# Side-chain substitutions in a minibinder for a universal stress protein

The target was a nucleotide-binding universal stress protein of the UspA family from Halobacteria, or possibly one domain of it.

Target sequence: MIDTVVVATDGSASVRRAVDVALDLADRFDAEVHALYVIDESEVEASPEELRQDLHGALEESGQEALDGVRERTDREVVTEVREGRPADEISAYAREIDADVVATGTRGRHGEHRFLLGSVAERVVRSCPVPVLSVRQLA

Starting minibinder: EKKLLKIYELLSALYEIAYDNDPEITLYFNYEGKPYDITFTFNDDGDSFAIRLKFEDGDETYYYYFNGDFFEFDEEFLDFLLFLLER

Every structure and binding outcome described here was computed, and none was measured.

## Leu14→Gln, Ile17→Leu and Glu24→Val

This mutant was predicted to diminish binding sharply relative to the starting design. It could not be placed reliably on the target, so only its old contacts offered clues. In the binder's first helix, Leu14 had rested against target Leu25, and Ile17 against Val21, Asp24, Leu25 and Arg28. Glu24, in the first strand, had formed a salt bridge with target Arg137. Putting polar glutamine on a hydrophobic face was a plausible cost, though any of the substitutions could have contributed.

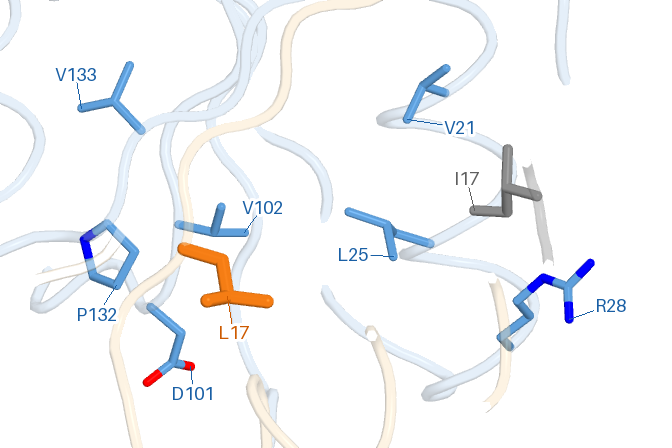
Ile17→Leu laid onto the earlier design's pose near target Val21, Leu25 and Arg28, with the old side chain gray, the new one orange and target residues blue. In every panel, a dashed line is a polar contact in that particular model; a bond that most other predictions lack is treated as absent in the text.

## Glu24→Gln and Pro35→Ala

These substitutions were expected to leave affinity essentially unchanged, and the starting design remained the running best. Gln24 gave up the salt bridge to target Arg137 but kept the backbone hydrogen bond and still lay against that residue, suggesting that the charge was dispensable. Pro35, in the second strand, had only grazed target Val126, and alanine made no lasting contact.

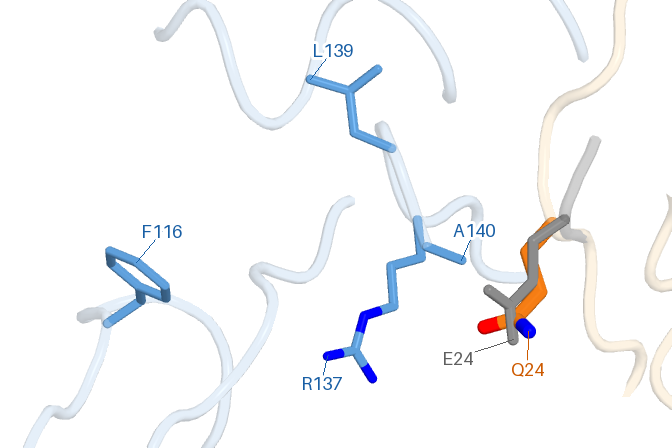
Glu24→Gln beside target Phe116, Arg137 and Leu139.

## Ile25→Met and Glu56→Lys

The pair was predicted to boost binding and became the running best. Ile25, in the first strand, had sat against target Val21 and Val136. Methionine, longer and more flexible, kept both and also reached Leu134. Binder Leu14 gained contact with Leu134 too, and binder Tyr28 with Ser135. Position 56, in the third strand, stayed clear of the target with either charge. A better-filled hydrophobic patch was the likelier explanation, although Met25 was not tested alone.

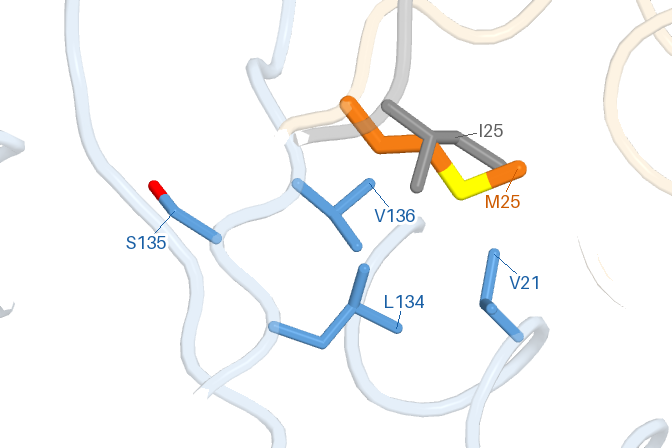
Ile25→Met among target Val21, Leu134, Ser135 and Val136.

## Glu24→Gln, Met25→Phe and Phe29→Gly

Here the substitutions were expected to reduce affinity greatly. Phe25 touched the same target residues as methionine, and Gln24 hydrogen-bonded to Arg137. The clearer losses came farther along the strand: Gly29 gave up phenylalanine's contact with target Pro132, and binder Asn30 lost its hydrogen bond to the backbone of Val126. Glycine removed a large hydrophobic surface and generally favors strands poorly, which made it the leading suspect.

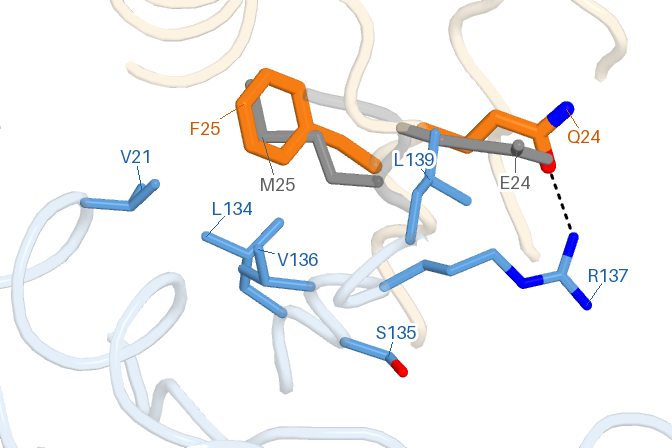
Met25→Phe and Glu24→Gln near target Val21, Leu134, Val136 and Arg137.

## Lys6→Ile, Met25→His and Leu27→Ile

A steep drop in affinity was predicted for this mutant. In the first helix, Ile6 still met target Ile2 but could not replace lysine's salt bridge to Asp101. The more polar His25 only skimmed methionine's patch of Val21, Leu134 and Val136, while β-branched Ile27 sat loosely over Pro132 and Leu134, where leucine had fitted closely. Helix contacts shifted too, and a new salt bridge from binder Asp22 to target Arg17 apparently could not offset the looser fit.

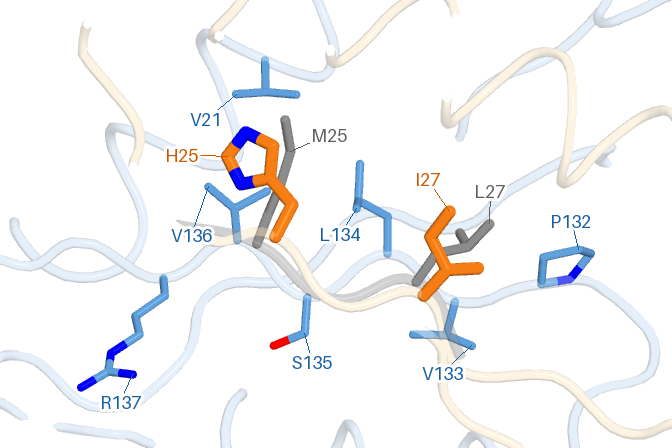
Met25→His and Leu27→Ile facing target Val21 and the stretch from Pro132 to Arg137.

## Ala13→Glu and Glu24→Asp

This combination was predicted to diminish binding. Glu13, in the first helix, kept alanine's contact with target Phe29 and formed a salt bridge with Arg28, but binder Glu16 lost its own bridge to that arginine. The mutant may simply have exchanged partners while placing a charge beside an aromatic ring. Asp24 kept the backbone bond to target Arg137 and added a salt bridge with it, plus contacts with Arg17 and Leu139, so its contacts did not explain the decline.

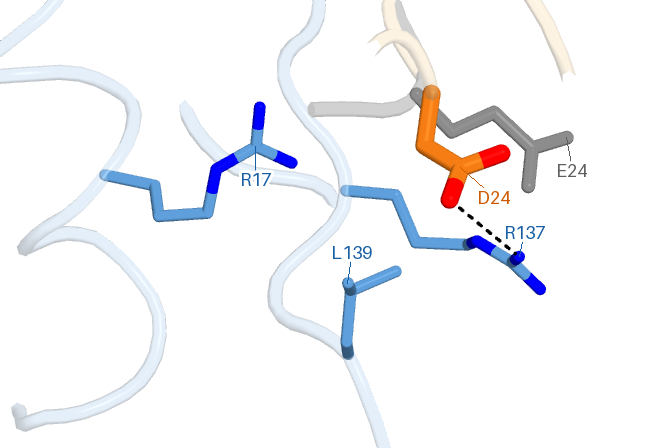
Glu24→Asp with target Arg17, Arg137 and Leu139.

## Ala13→Glu and Phe29→Val

Compared with the running best, this mutant was expected to reduce affinity. Glu13 again took over target Arg28 at the expense of binder Glu16. Valine suits a strand, but at position 29 it scarcely reached target Pro132, which phenylalanine had covered. Together with the glycine mutant, this hinted that the position needed a larger side chain, although Glu13 may have shared the blame.

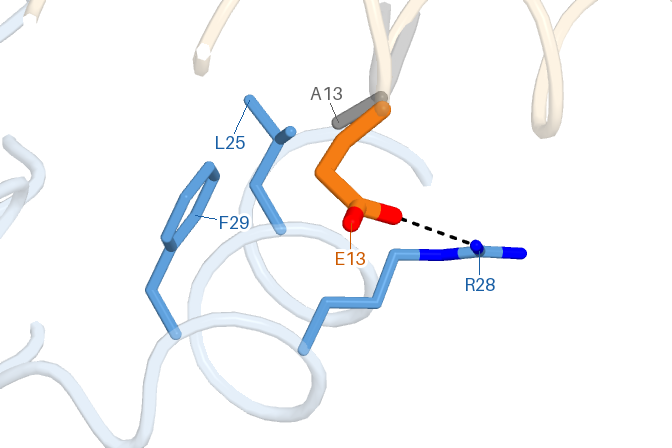
Ala13→Glu next to target Leu25, Arg28 and Phe29.

## Glu9→Leu, Asp20→Glu and Glu24→Asp

The trio was expected to enhance affinity, and all three substitutions were carried forward in the new running best. In the first helix, Glu9 had touched target Phe29, whereas leucine bridged Phe29 and Met1, a natural setting for a nonpolar side chain. Asp20 had by now only a faint contact with target Arg28, and glutamate, one carbon longer, formed a salt bridge with it. Asp24 retained just the backbone bond to Arg137.

Elsewhere, binder Leu5 gained target Met1, Tyr28 traded Ala122 for Leu118, and Met25 lost Leu134. The helix substitutions offered the most plausible explanation for the gain, but neither was isolated.

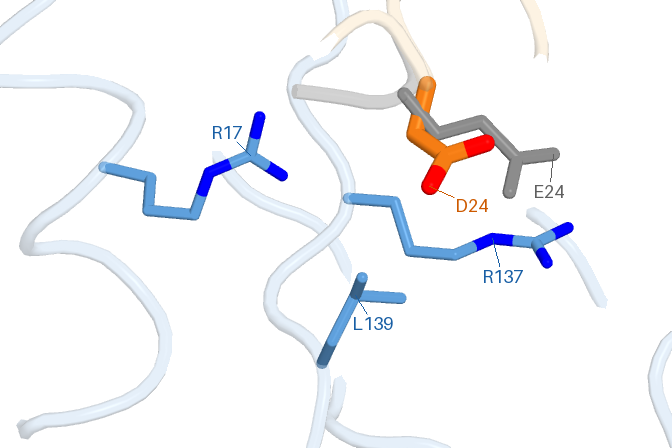
Glu24→Asp near target Arg17, Arg137 and Leu139.

## Leu5→Arg, Ala13→Glu and Tyr15→Phe

These changes to the first helix were predicted to diminish binding. Arg5 let go of target Met1, as did binder Leu9, undoing the recently formed hydrophobic cluster. Position 15 stayed off the interface with either ring. Glu13 once more paired with target Arg28, and its presence in another weaker prediction suggested that this salt bridge was of little use.

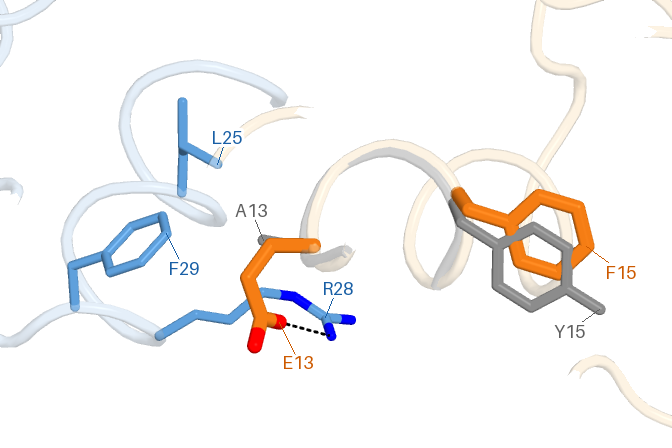
Ala13→Glu and Tyr15→Phe, shown with target Leu25, Arg28 and Phe29.

## Asp22→Tyr, Asp24→Trp and Tyr28→Leu

Reduced affinity was expected from this set. In the loop before the first strand, Tyr22 lost the backbone hydrogen bond that Asp22 had made with target Arg17. Trp24 added contact with Arg137 and Leu139. Leu28 preserved the backbone bond to target Val133 but surrendered tyrosine's contacts with Leu118, Val126 and Ser135. Those losses apparently outweighed whatever the tryptophan supplied.

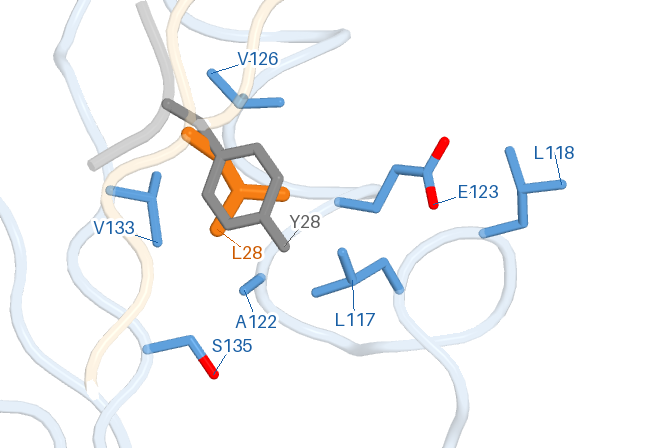
Tyr28→Leu amid target Leu118, Val126, Val133 and Ser135.

## Lys6→Tyr, Met25→Phe and Asn30→Met

This mutant was predicted to diminish binding. Tyr6 held on to target Met1 but lost Ile2 and the salt bridge to Asp101. Phe25 exchanged target Val21 for Leu134. Met30, in the first strand, reached Val126 and Arg127 where asparagine had merely brushed Cys129, while binder Tyr28 shifted from Leu118 and Val126 toward Ala122. Both replacements of Lys6 had now broken its salt bridge, a possible shared cost.

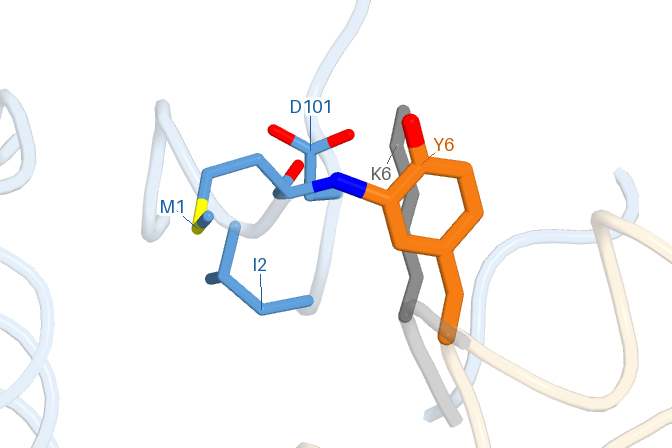
Lys6→Tyr by target Met1, Ile2 and Asp101.

## Leu9→Val and Tyr28→Trp

Together, these were expected to reduce affinity. The shorter Val9 kept target Phe29 but touched Ile2 instead of Met1. Trp28 lost target Leu118, yet picked up Gly119, Ala122 and a hydrogen bond to Ser135 while staying against Val126. The contacts gave no clear explanation, though valine's poor fit to helices and the loss of Met1 may have mattered.

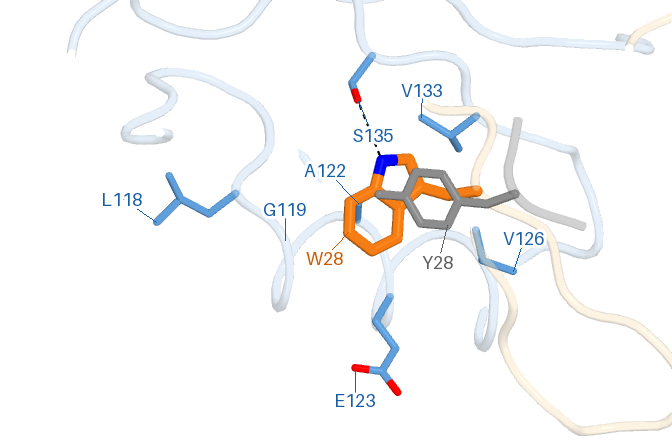
Tyr28→Trp surrounded by target Leu118, Gly119, Ala122, Val126 and Ser135.

## Leu9→Met and Phe29→Tyr

The prediction for this conservative pair was diminished binding. Met9 stayed against target Phe29 but no longer reached Met1. Tyr29 met target Pro132 just as phenylalanine had, and binder Ile7 gained contact there as well. Losing Met1 was the visible cost, as with Val9, although a penalty from the new hydroxyl could not be excluded.

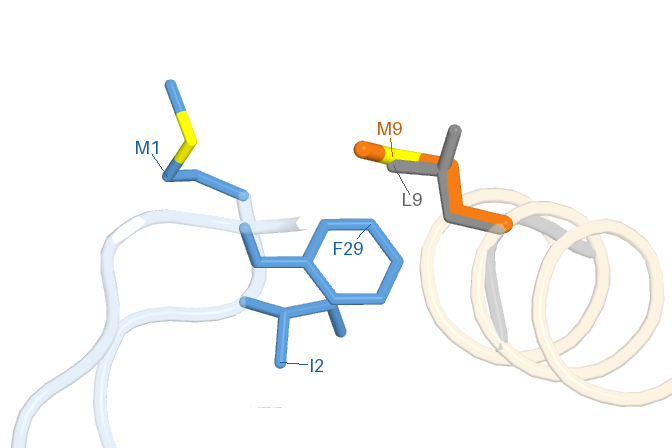
Leu9→Met near target Met1, Ile2 and Phe29.

## Asp24→Ile, Thr26→Val and Leu27→Trp

These strand substitutions were expected to reduce affinity severely. Ile24 touched target Leu139 but lost the backbone bond to Arg137, and Val26 lost threonine's backbone bond to Ser135. Trp27 kept Leu134 and hydrogen-bonded to the Val133 backbone, but left Pro132. Binder Asp22 swapped its backbone bond with Arg17 for a salt bridge. The pairing between binder and target strands had partly opened, perhaps because the bulky indole did not fit leucine's space.

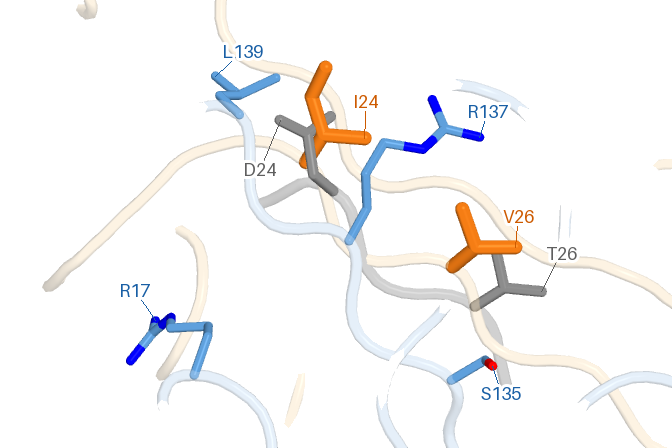
Asp24→Ile and Thr26→Val alongside target Ser135, Arg137 and Leu139.

## Leu10→Phe, Asp24→Glu and Leu27→Asn

This mutant was predicted to diminish binding drastically, and no dependable complex emerged. Leu10, in the first helix, had nestled among target Ile2, Val102 and Pro132, where phenylalanine may have been too large. Asn27 put a short polar group where leucine had covered Pro132 and Leu134. Glutamate at position 24 had been accommodated in earlier designs, so the leucine replacements were the likelier causes.

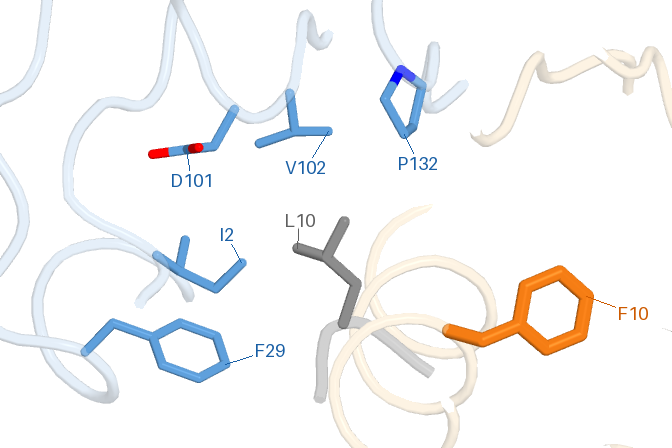
Leu10→Phe laid onto the earlier design's pose, near target Ile2, Val102 and Pro132.

## Lys2→Asp and Ala13→Leu

A large reduction in affinity was expected from these substitutions. Asp2, at the start of the first helix, lost lysine's contact with target Met1. Leu13 touched target Arg28 as well as Phe29, but binder Leu5 and Leu9 came away from Met1, and Ile17 from Val21. A larger residue at position 13 may have propped the helix away from the target, which would also fit the Glu13 outcomes, though Asp2 could have contributed.

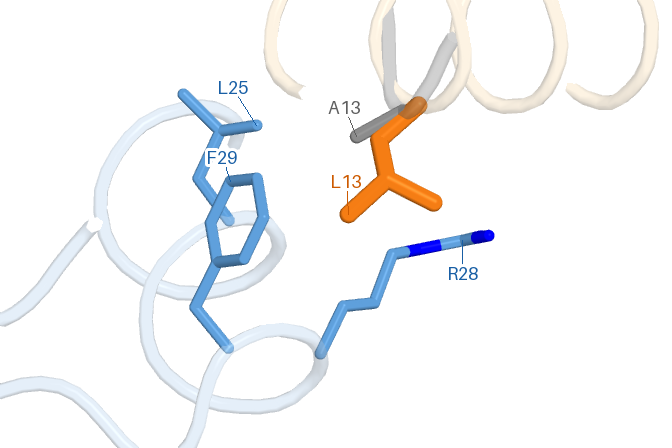
Ala13→Leu against target Leu25, Arg28 and Phe29.

## Leu9→Glu and Asp24→Pro

This pair was predicted to diminish binding. Pro24 kept a backbone bond to target Arg137 and added contacts with Arg17, Phe116 and Leu139, while binder Met25 regained Leu134. Restoring glutamate at position 9, however, left it touching only target Phe29, and binder Leu5 also lost Met1. That again pointed to the value of Leu9, although proline's backbone constraints may have carried their own cost.

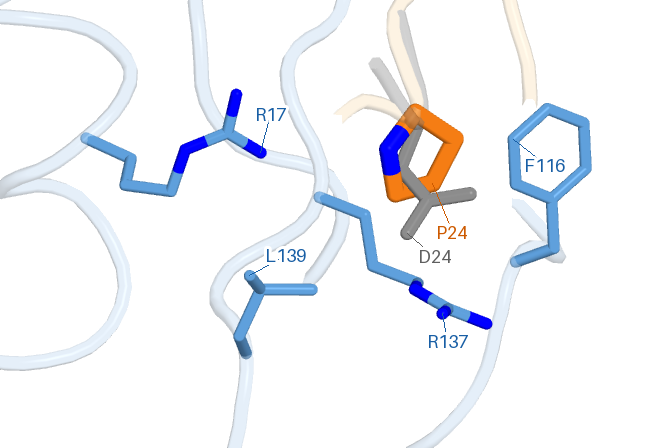
Asp24→Pro among target Arg17, Phe116, Arg137 and Leu139.

## Met25→Gln and Tyr28→Phe

The two substitutions were expected to reduce affinity substantially. Gln25 kept target Val21 but lost Val136. Phe28 retained Val126, Ser135 and the backbone bond to Val133 but lost Leu118, and binder Asp22 lost its bond to Arg17. Glutamine is close to methionine in size, so a polar amide in a hydrophobic patch was a plausible problem, though its effect could not be separated from removing tyrosine's hydroxyl.

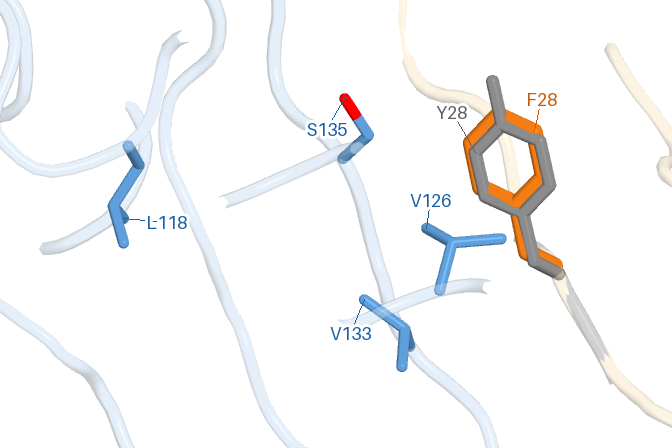
Tyr28→Phe with target Leu118, Val126, Val133 and Ser135.

## The final design and what the target wants

The best design overall carried Glu9→Leu, Asp20→Glu, Glu24→Asp, Ile25→Met and Glu56→Lys. It was expected to enhance affinity greatly over the starting design, and its interface was predicted with confidence.

Final minibinder: EKKLLKIYLLLSALYEIAYENDPDMTLYFNYEGKPYDITFTFNDDGDSFAIRLKFKDGDETYYYYFNGDFFEFDEEFLDFLLFLLER

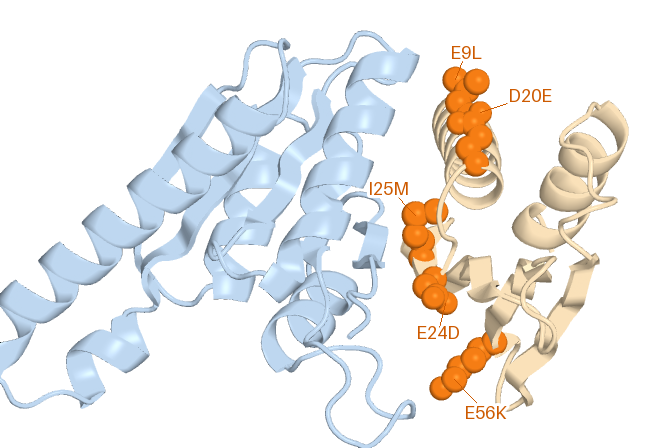
The whole final complex, with the target pale blue, the binder pale orange and side chains that differ from the start as orange spheres.

The predictions favored a binder strand paired with the target's strand through backbone bonds from positions 24, 26 and 28 to Arg137, Ser135 and Val133. Along it, they preferred flexible, nonpolar Met25 against target Val21 and Val136, Leu27 over Pro132 and Leu134, Tyr28 against Leu118 and Val126, and Phe29 on Pro132. Position 24 did not appear to need a salt bridge.

On the binder's helix, they favored Leu5 and Leu9 around target Met1, Leu10 among Ile2, Val102 and Pro132, a small Ala13 against Phe29, and Leu14 and Ile17 over Leu25. Charges suited the margins, with binder Lys6 paired to target Asp101 and Glu20 to Arg28.

Because substitutions always came in groups, these preferences remained inferences. The predictions argued against polar residues at binder positions 14, 25 and 27, extra bulk at 10, 13 and 27, small side chains at 29, and changes that released target Met1 or opened the strand pairing.